# Reading the interface between a minibinder and a RhuM family protein

A tryptophan, the largest of side chains, marks our site on a bacterial RhuM family protein. It belongs to a mostly helical surface where aromatic and aliphatic residues mix with lysines and acids.

Target sequence: SLDYDPSAKATKRFFAAIQNKLHYAIHGKTAAELIVDRANHKTKNMGLTTWEGSPNSKIHKYDVVVAKNYLNEEELNQMQRIVSSYLDMAELQAERHIPMTMEDWEKRLNGFLQLWDKEILNDAGKVSAALAKKHAESEFEKYRVTQDRLYKSDFDKFLELEDDTKKLEE

Starting minibinder, 83 residues: DDDDDDDDFSDEEVEEAVRIMQELQREFRRNAGDGDDDDLAMMSSETVLLGLAMMFIHMLPGKSPRIIKLIIRLIKKMLRQTR

Co-folded model of the target and the binder:
């Protein structure tokens, strides 16, 4: 069937390759390697610099397995600029109606990164995604106890503010 | 701020672009529901959005350049909103 497994797996591998090329170009590690390097329950925010609803929201299990969330501000800015610039190129190529395969786009990404004097990832890296996920989730289970205490304190403060607001509205 | 000439596209073109985006995201998520694909669950929104843009161009060669441009513009909008 046209909607099924071989195309989907090729697409997933393509996305993984894109992610690892971006991370490697920015900081010299794959996404998985970055997570293993920076996820640590003993550090501020478990090593995360950003997550859904940061900095006021609780860190969740799904936040700690995303390598982008461990990038510092400069690294994140570089990634976002590279992605935005590449999308501009993609828009121009689409207007020209030049057919391209996923492999063609991957080669163009390599060329684009080389124009920025970035090194190109040529292998799968040294850390599997499964090992990186296991590491991050294990660190999160240790971190969760501390976060739950901090979140409860902030929640109690929010309830006091909300109660005061209702009194003012009366 | 996403002030790239929004007035060039008709409501019908916007609706088609959104529908195509939703279909691509649904296809992506259906494939991500497989328990064997931990790599996909670990991907950043930037990577997913970039890959969706490339996959859209590859998978939908018969779409008008205007629809393709709008889809890429929507992806760039989503990228800015994920900060």
């Amino acid at each position: 069937s046209l909607d099924y497994d071989p195309s989907a797996k090729a697409t997933k591998r393509f996305f993984a390759a894109i992610q690892n090329k971006l991370h490697y170009a920015i900081h010299g590690k794959t996404a998985a390697e970055l997570i293993v390097d920076r996820a640590n329950h003993k550090t501020k925010n478990m090593g995360l610099t950003t997550w859904e609803g940061s900095p006021n929201s609780k860190i969740h299990k799904y936040d700690v397995v995303v390598a982008k969330n461990y990038l510092n501000e400069e690294e994140l800015n570089q990634m976002q600029r590279i992605v935005s610039s590449y999308l501009d190129m993609a828009e121009l190529q689409a207007e020209r109606h030049i057919p391209m395969t996923m492999e063609d786009w991957e080669k163009r990404l390599n060329g684009f990164l080389q124009l920025w004097d970035k090194e190109i990832l040529n292998d799968a890296g040294k850390v599997s995604a499964a090992l990186a996920k296991k590491h991050a989730e294990s660190e999160f289970e240790k971190y969760r106890v501390t976060q739950d205490r901090l979140y409860k304190s902030d929640f109690d403060k929010f309830l006091e503010l909300e109660d005061d607001t209702k009194k003012l509205e009366e | 701020d996403d002030d790239d000439d929004d007035d060039d596209f008709s409501d019908e073109e916007v609706e088609e672009a959104v529908r195509i985006m939703q279909e691509l995201q649904r296809e992506f998520r259906r494939n991500a529901g497989d328990g064997d694909d931990d790599d996909l669950a670990m991907m950043s929104s930037e990577t997913v959005l970039l890959g969706l843009a490339m996959m859209f161009i590859h998978m939908l060669p018969g779409k008008s350049p205007r629809i393709i441009k709008l889809i890429i513009r929507l992806i760039k909008k989503m990228l800015r909103q994920t900060r």

All structures and binding effects described here are computed, not measured. Each trial makes replacements in the current lead, the best binder so far, beginning with the starting design.

## Binder helix 4 and its neighbours

Trial 1 combines Asn31Met in helix 2, Met54Leu in helix 4 and Ile75Val in helix 5. Together they enhance predicted affinity for the target. Binder residue 31 trades target Ala8 and a backbone hydrogen bond to Lys12 for contact with Thr11. Leu54 lets go of target Ile18 but stays against Phe14, Tyr86 and Trp105, while Val75 settles onto target Leu87, which isoleucine only grazes. Leucine, less flexible than methionine, may fill the aromatic patch at lower entropic cost, although no single replacement can be credited. All three carry forward.

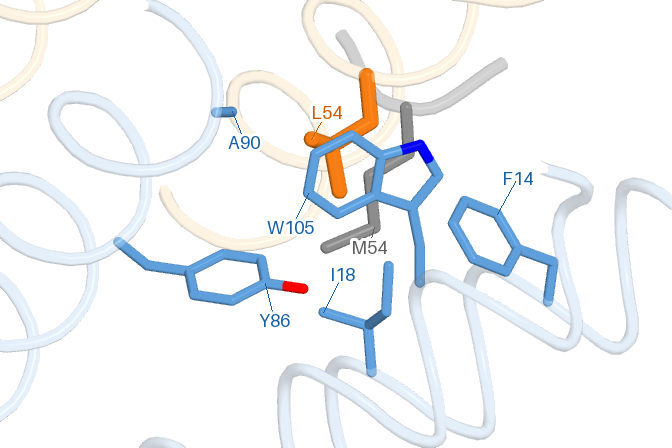
Met54Leu, with the old side chain gray, the new one orange, and target Phe14, Ile18, Tyr86 and Trp105 blue. Each close-up shows one of several predicted models, with close polar atoms joined by dashes; the discussion ignores those that don't recur across predictions.

Trial 2 pairs Glu23Ala in helix 2 with Val48Lys in helix 4. For this variant, we'd expect binding to be weaker than the current lead's. Binder residue 23 has no lasting target contact in either form, and residue 48 loses its faint touch on target Phe15. A charge near that nonpolar ring may be unwelcome, but the contacts explain little. Neither replacement is kept.

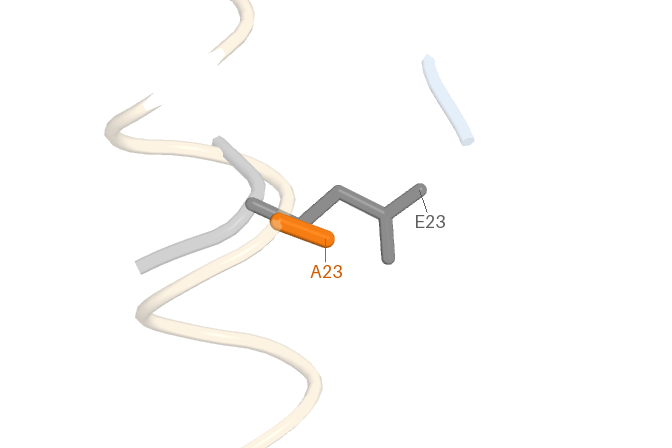
Glu23Ala, with the old binder laid onto the new pose and no target residue close enough to draw.

Trial 3 makes Leu54Lys and, in helix 5, Leu79Phe. It would seem that they leave predicted affinity far lower. In the current lead, Leu54 meets the target's aromatic patch, while Leu79 rests on target Val83 and makes a backbone hydrogen bond to Gln80. The variant cannot be placed reliably and is dropped. Burying a charge among rings is a plausible cause, though the bulkier phenylalanine could contribute.

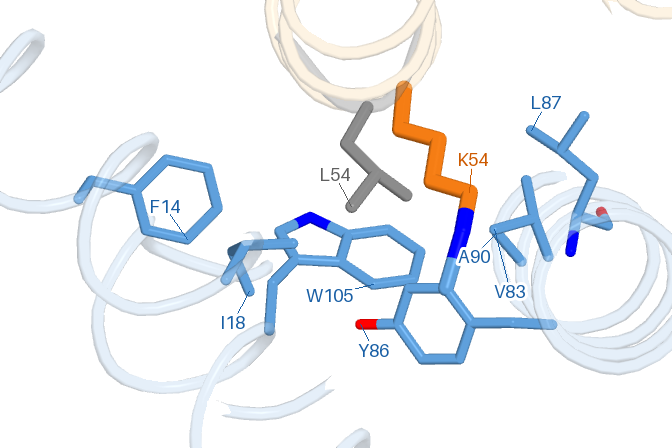
Leu54Lys, shown with target Phe14, Tyr86 and Trp105.

Trial 4 places Glu46Leu and His58Phe at opposite ends of helix 4. The pair is about neutral with respect to predicted affinity. Leu46 keeps target Met79 and Gln80 as neighbours but forfeits the salt bridge to Lys68 and the hydrogen bond to Gln80. Where histidine meets target Trp105, Phe58 also reaches Met100, Thr101 and Met102. Added packing may offset the lost polar bonds, and the current lead stands.

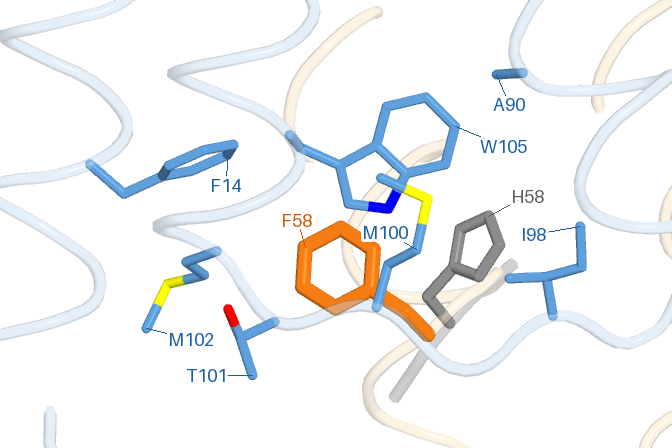
His58Phe beside target Met100, Thr101, Met102 and Trp105.

Trial 5 makes Leu50Tyr and Leu54Phe, a turn apart on helix 4. We'd expect weaker binding than the current lead's. Leu50 spans target Val83, Tyr86 and Leu87, whereas tyrosine retains only Val83, and Phe54 loses target Trp105. The larger side chains reach less of the target, suggesting that rings fit this surface less well than leucines. Both are set aside.

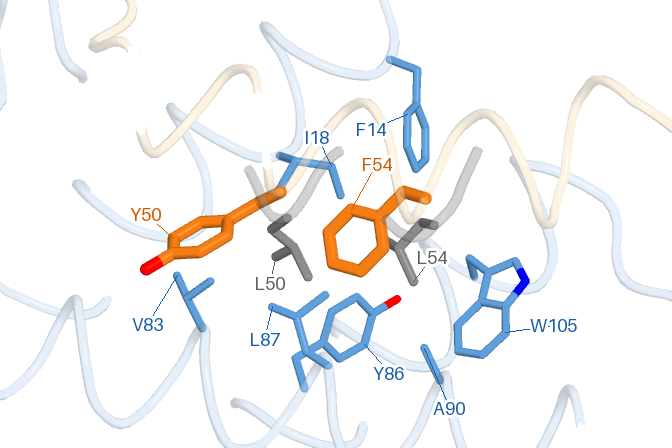
Leu50Tyr and Leu54Phe with target Phe14, Val83, Tyr86, Leu87 and Trp105.

## Around binder helices 2 and 3

Trial 6 spreads Met31Gln, Asp38Val and Ile72Met across helices 2, 3 and 5. They appear to leave modelled affinity much lower. In the current lead, Met31 lies against target Thr11, and Ile72 against target Leu87 and Glu91. Binder Asp38 touches target Ala129 and Ala130 and forms a salt bridge with Lys133. With no trustworthy pose for the variant, we cannot tell which change matters, and none is kept.

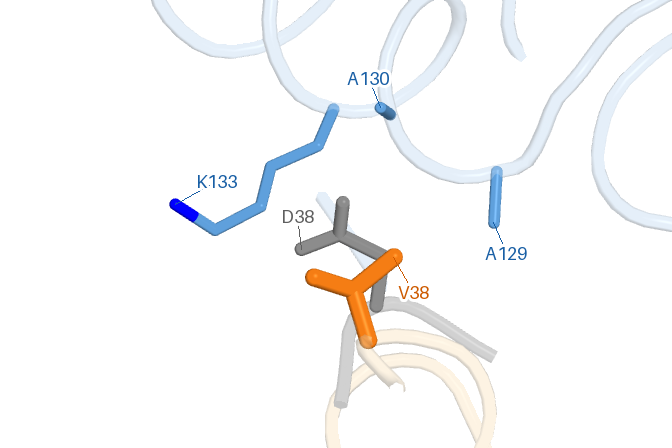
Asp38Val with target Ala129, Ala130 and Lys133.

Trial 7 joins Leu40Glu and Ala41Phe in helix 3 with Leu54Phe. These replacements reduce predicted affinity and are discarded. Binder residue 40 leaves target Lys12 and only brushes Ala16, so an opposite charge does not guarantee a salt bridge. Residue 41 swaps marginal contact with target Val65 and Val66 for equally marginal contact with Lys12. Phe54 again covers only part of the aromatic patch, this time missing target Phe14.

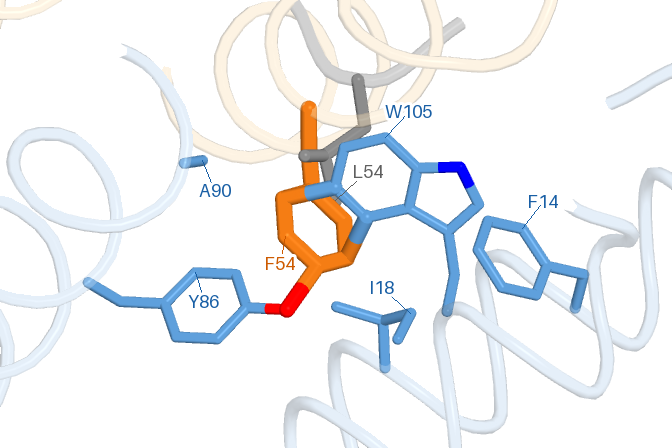
Leu54Phe among target Phe14, Ile18, Tyr86 and Trp105.

Trial 8 makes the loop replacements Asp37Ser and Lys63His, plus Asp39Gln in helix 3. We'd expect binding on par with the current lead's. Ser37 offers target Lys12 a hydrogen bond in place of a salt bridge, while Gln39 firms up slight contacts with target Ala16 and Ala129. Binder residue 63 stays out of steady contact. The exchanges may roughly cancel, and none carries forward.

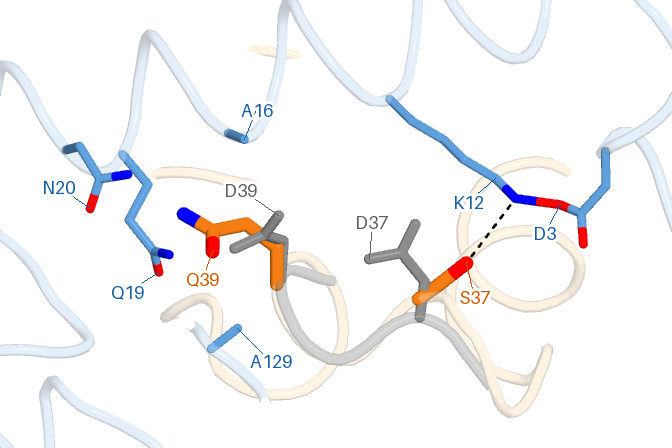
Asp37Ser and Asp39Gln near target Lys12, Ala16, Gln19 and Ala129.

Trial 9 alters helix 2 with Leu24Lys and Met31His. It would seem that computed affinity ends up lower. His31 moves off target Thr11 toward Pro6 and Ser7. Binder residue 24 has no persistent target partner before or after, so any effect there may come through the binder's own fold. The current lead is unchanged.

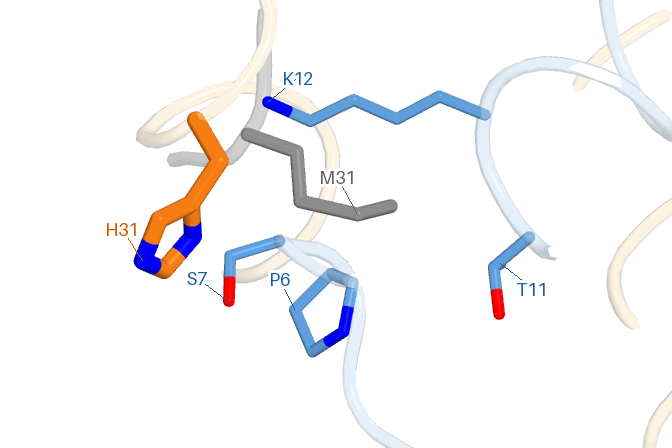
Met31His with target Pro6, Ser7, Thr11 and Lys12.

Trial 10 combines Met31Tyr with Leu50Tyr and Ile57Asn in helix 4. The set sharply reduces predicted affinity and is dropped. In the current lead, these positions cover target Thr11, the Val83 to Leu87 stretch, and Ala94, respectively. No dependable bound arrangement emerges for the variant. Crowding by the tyrosines and a polar amide on a nonpolar surface are both possible reasons.

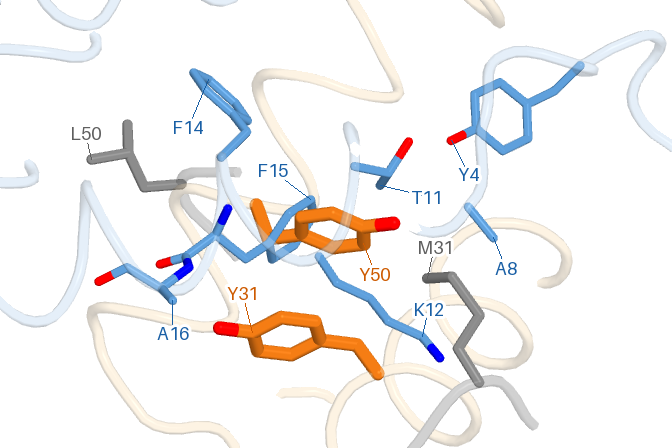
Met31Tyr and Leu50Tyr, laid onto the earlier design's pose, with target Thr11, Lys12, Phe14 and Phe15.

Trial 11 exchanges acids in helices 2 and 3 through Glu27Leu and Asp39Leu. Here we'd expect binding much like the current lead's. Binder residue 27 remains without a regular partner, and Leu39 rests on target Ala16 and Ala129, as glutamine does in trial 8. Closer packing at this spot seems to buy little, and neither replacement is adopted.

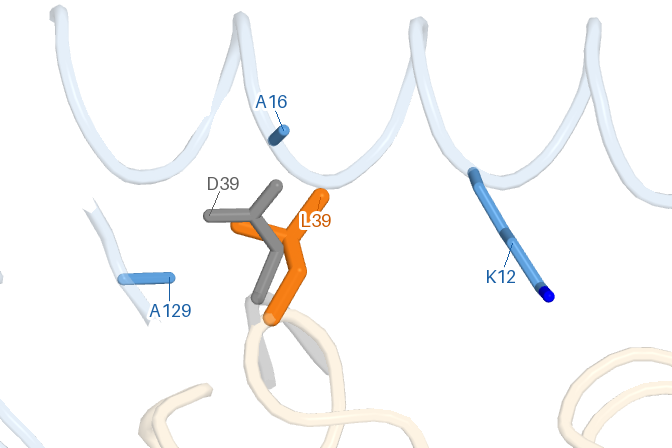
Asp39Leu beside target Lys12, Ala16 and Ala129.

## The loop into helix 4 and the flanks of the interface

Trial 12 makes Met43Ser in the loop, Gly51Phe in helix 4 and Ile68Ser in helix 5. They seem to leave predicted affinity far lower. In the current lead, Met43 lies across target Phe15, Ala16 and Gln19. Binder Gly51 skims target Phe14, Phe15 and Ile18, and Ile68 just reaches target Ala94. The variant's placement is uncertain, but the serines may remove useful nonpolar surface while phenylalanine wedges the helices apart. All are discarded.

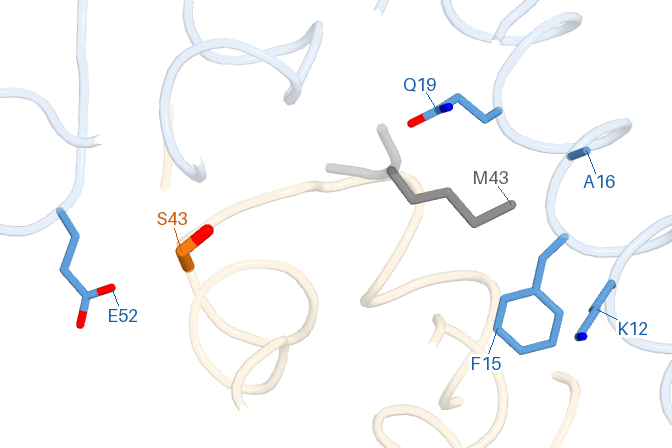
Met43Ser, laid onto the earlier design's pose, with target Phe15, Ala16 and Gln19.

Trial 13 pairs His58Ala in helix 4 with Ile72Val in helix 5. These replacements enhance predicted affinity. Binder residue 58 shifts from target Trp105 to Thr101 and Met102, while residue 72 keeps target Leu87 and releases Glu91. Nearby, binder Ile57 gains target Trp105, and binder Met55 trades target Thr11 and Phe15 for Met102. Smaller side chains may let the helices settle differently, though their separate effects are unknown. Both enter the current lead.

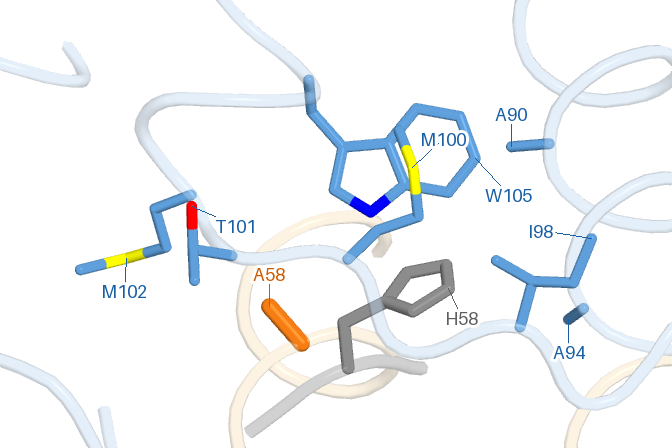
His58Ala with target Met100, Thr101, Met102 and Trp105.

Trial 14 puts Ser45Asp and Ala53Lys into helix 4. We'd expect binding to be far weaker than the current lead's. Asp45 turns a glancing contact with target Lys68 into a salt bridge, and residue 53 goes from grazing target Leu87 to lying on Phe15. The whole pose shifts, however, and the salt bridges from binder Glu46 to target Lys68 and from binder Asp38 to target Lys133 disappear. Asp45 may compete with its neighbour, or Lys53 may dislodge the helix. Neither is kept.

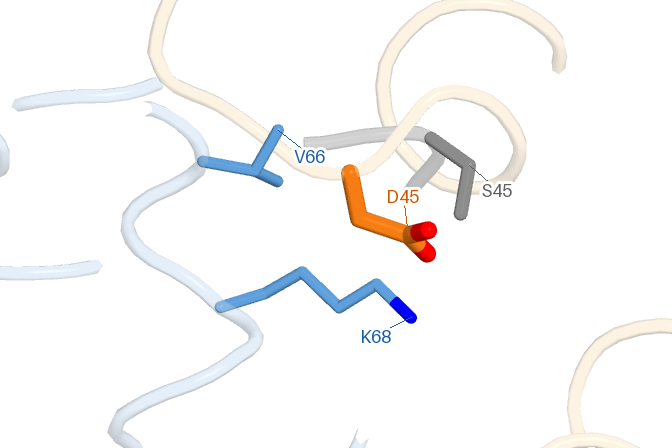
Ser45Asp beside target Val66 and Lys68.

Trial 15 makes Asp38Ala in helix 3 and Met59Arg in helix 4. It would seem that they leave predicted affinity higher. Ala38 retains target Ala129 while giving up Ala130 and the Lys133 salt bridge. Binder residue 59 has no steady partner in either form. Elsewhere, binder Ser44 gains hydrogen bonds to target His23 and the backbone of Lys68. These may outweigh an exposed ion pair, though we cannot assign them to either replacement. Both carry forward.

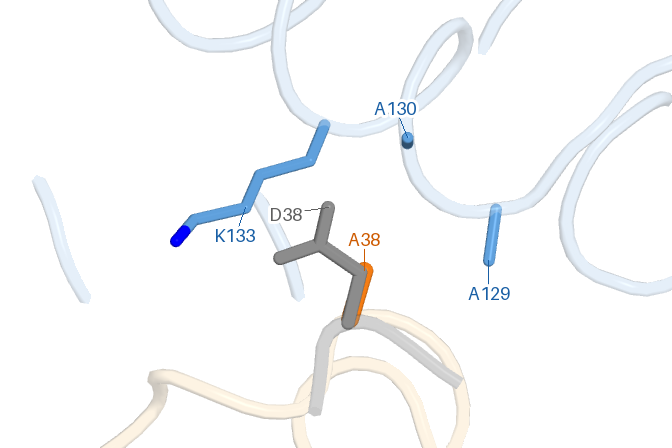
Asp38Ala with target Ala129, Ala130 and Lys133.

Trial 16 combines Glu46Arg and Ala58Val in helix 4 with Leu79Ala in helix 5. They greatly reduce predicted affinity. Arg46 abandons target Lys68, Met79 and Gln80 for Leu76, plausibly repelled by the lysine. Val58 loses target Thr101 and Met102, and Ala79 loses target Gln80 and Val83. The hydrogen bonds from binder Ser44 and Ser45 to target Lys68 also vanish. The current lead stands.

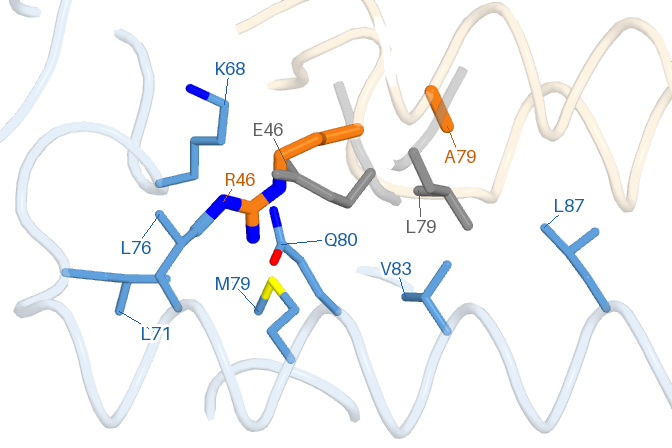
Glu46Arg and Leu79Ala with target Lys68, Leu76, Met79, Gln80 and Val83.

## The whole interface

The best design comes from trial 15 and is predicted to bind far better than the start. It carries Asn31Met, Asp38Ala, Met54Leu, His58Ala, Met59Arg, Ile72Val and Ile75Val.

Final sequence: DDDDDDDDFSDEEVEEAVRIMQELQREFRRMAGDGDDADLAMMSSETVLLGLALMFIARLPGKSPRIIKLIVRLVKKMLRQTR

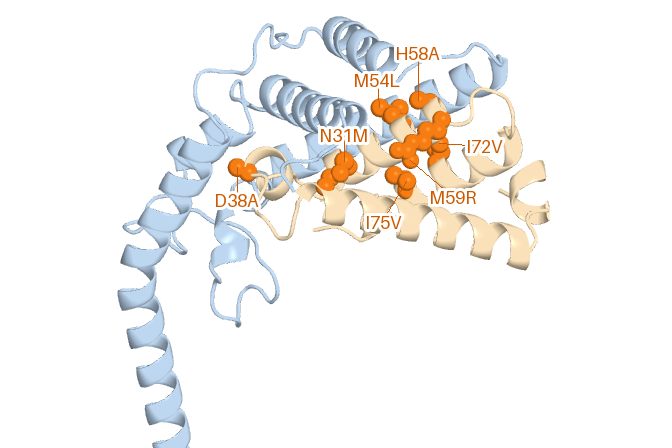
The final complex, with the target pale blue, the binder pale orange and side chains that differ from the start as orange spheres.

Because replacements always come in groups, preferences at single positions remain inferences. At the centre, the predictions favor aliphatic side chains: leucine at binder position 50 against target Ile18, Val83, Tyr86 and Leu87, and leucine at 54 against target Phe14, Tyr86 and Trp105. Around them, they favor methionine at binder positions 31 and 43, alanine at 38 and 58, and valine at 72 and 75 over target Leu87. At the polar edge, the favored design uses Ser44 to hydrogen bond with target His23 and Lys68, and Glu46 to pair with that lysine, although leucine at 46 is tolerated alongside Phe58.

The predictions disfavor combinations that put lysine at binder positions 48, 53 or 54, force rings into 50, 51 or 54, trim Met43 or Leu79, or rearrange the charges facing target Lys68.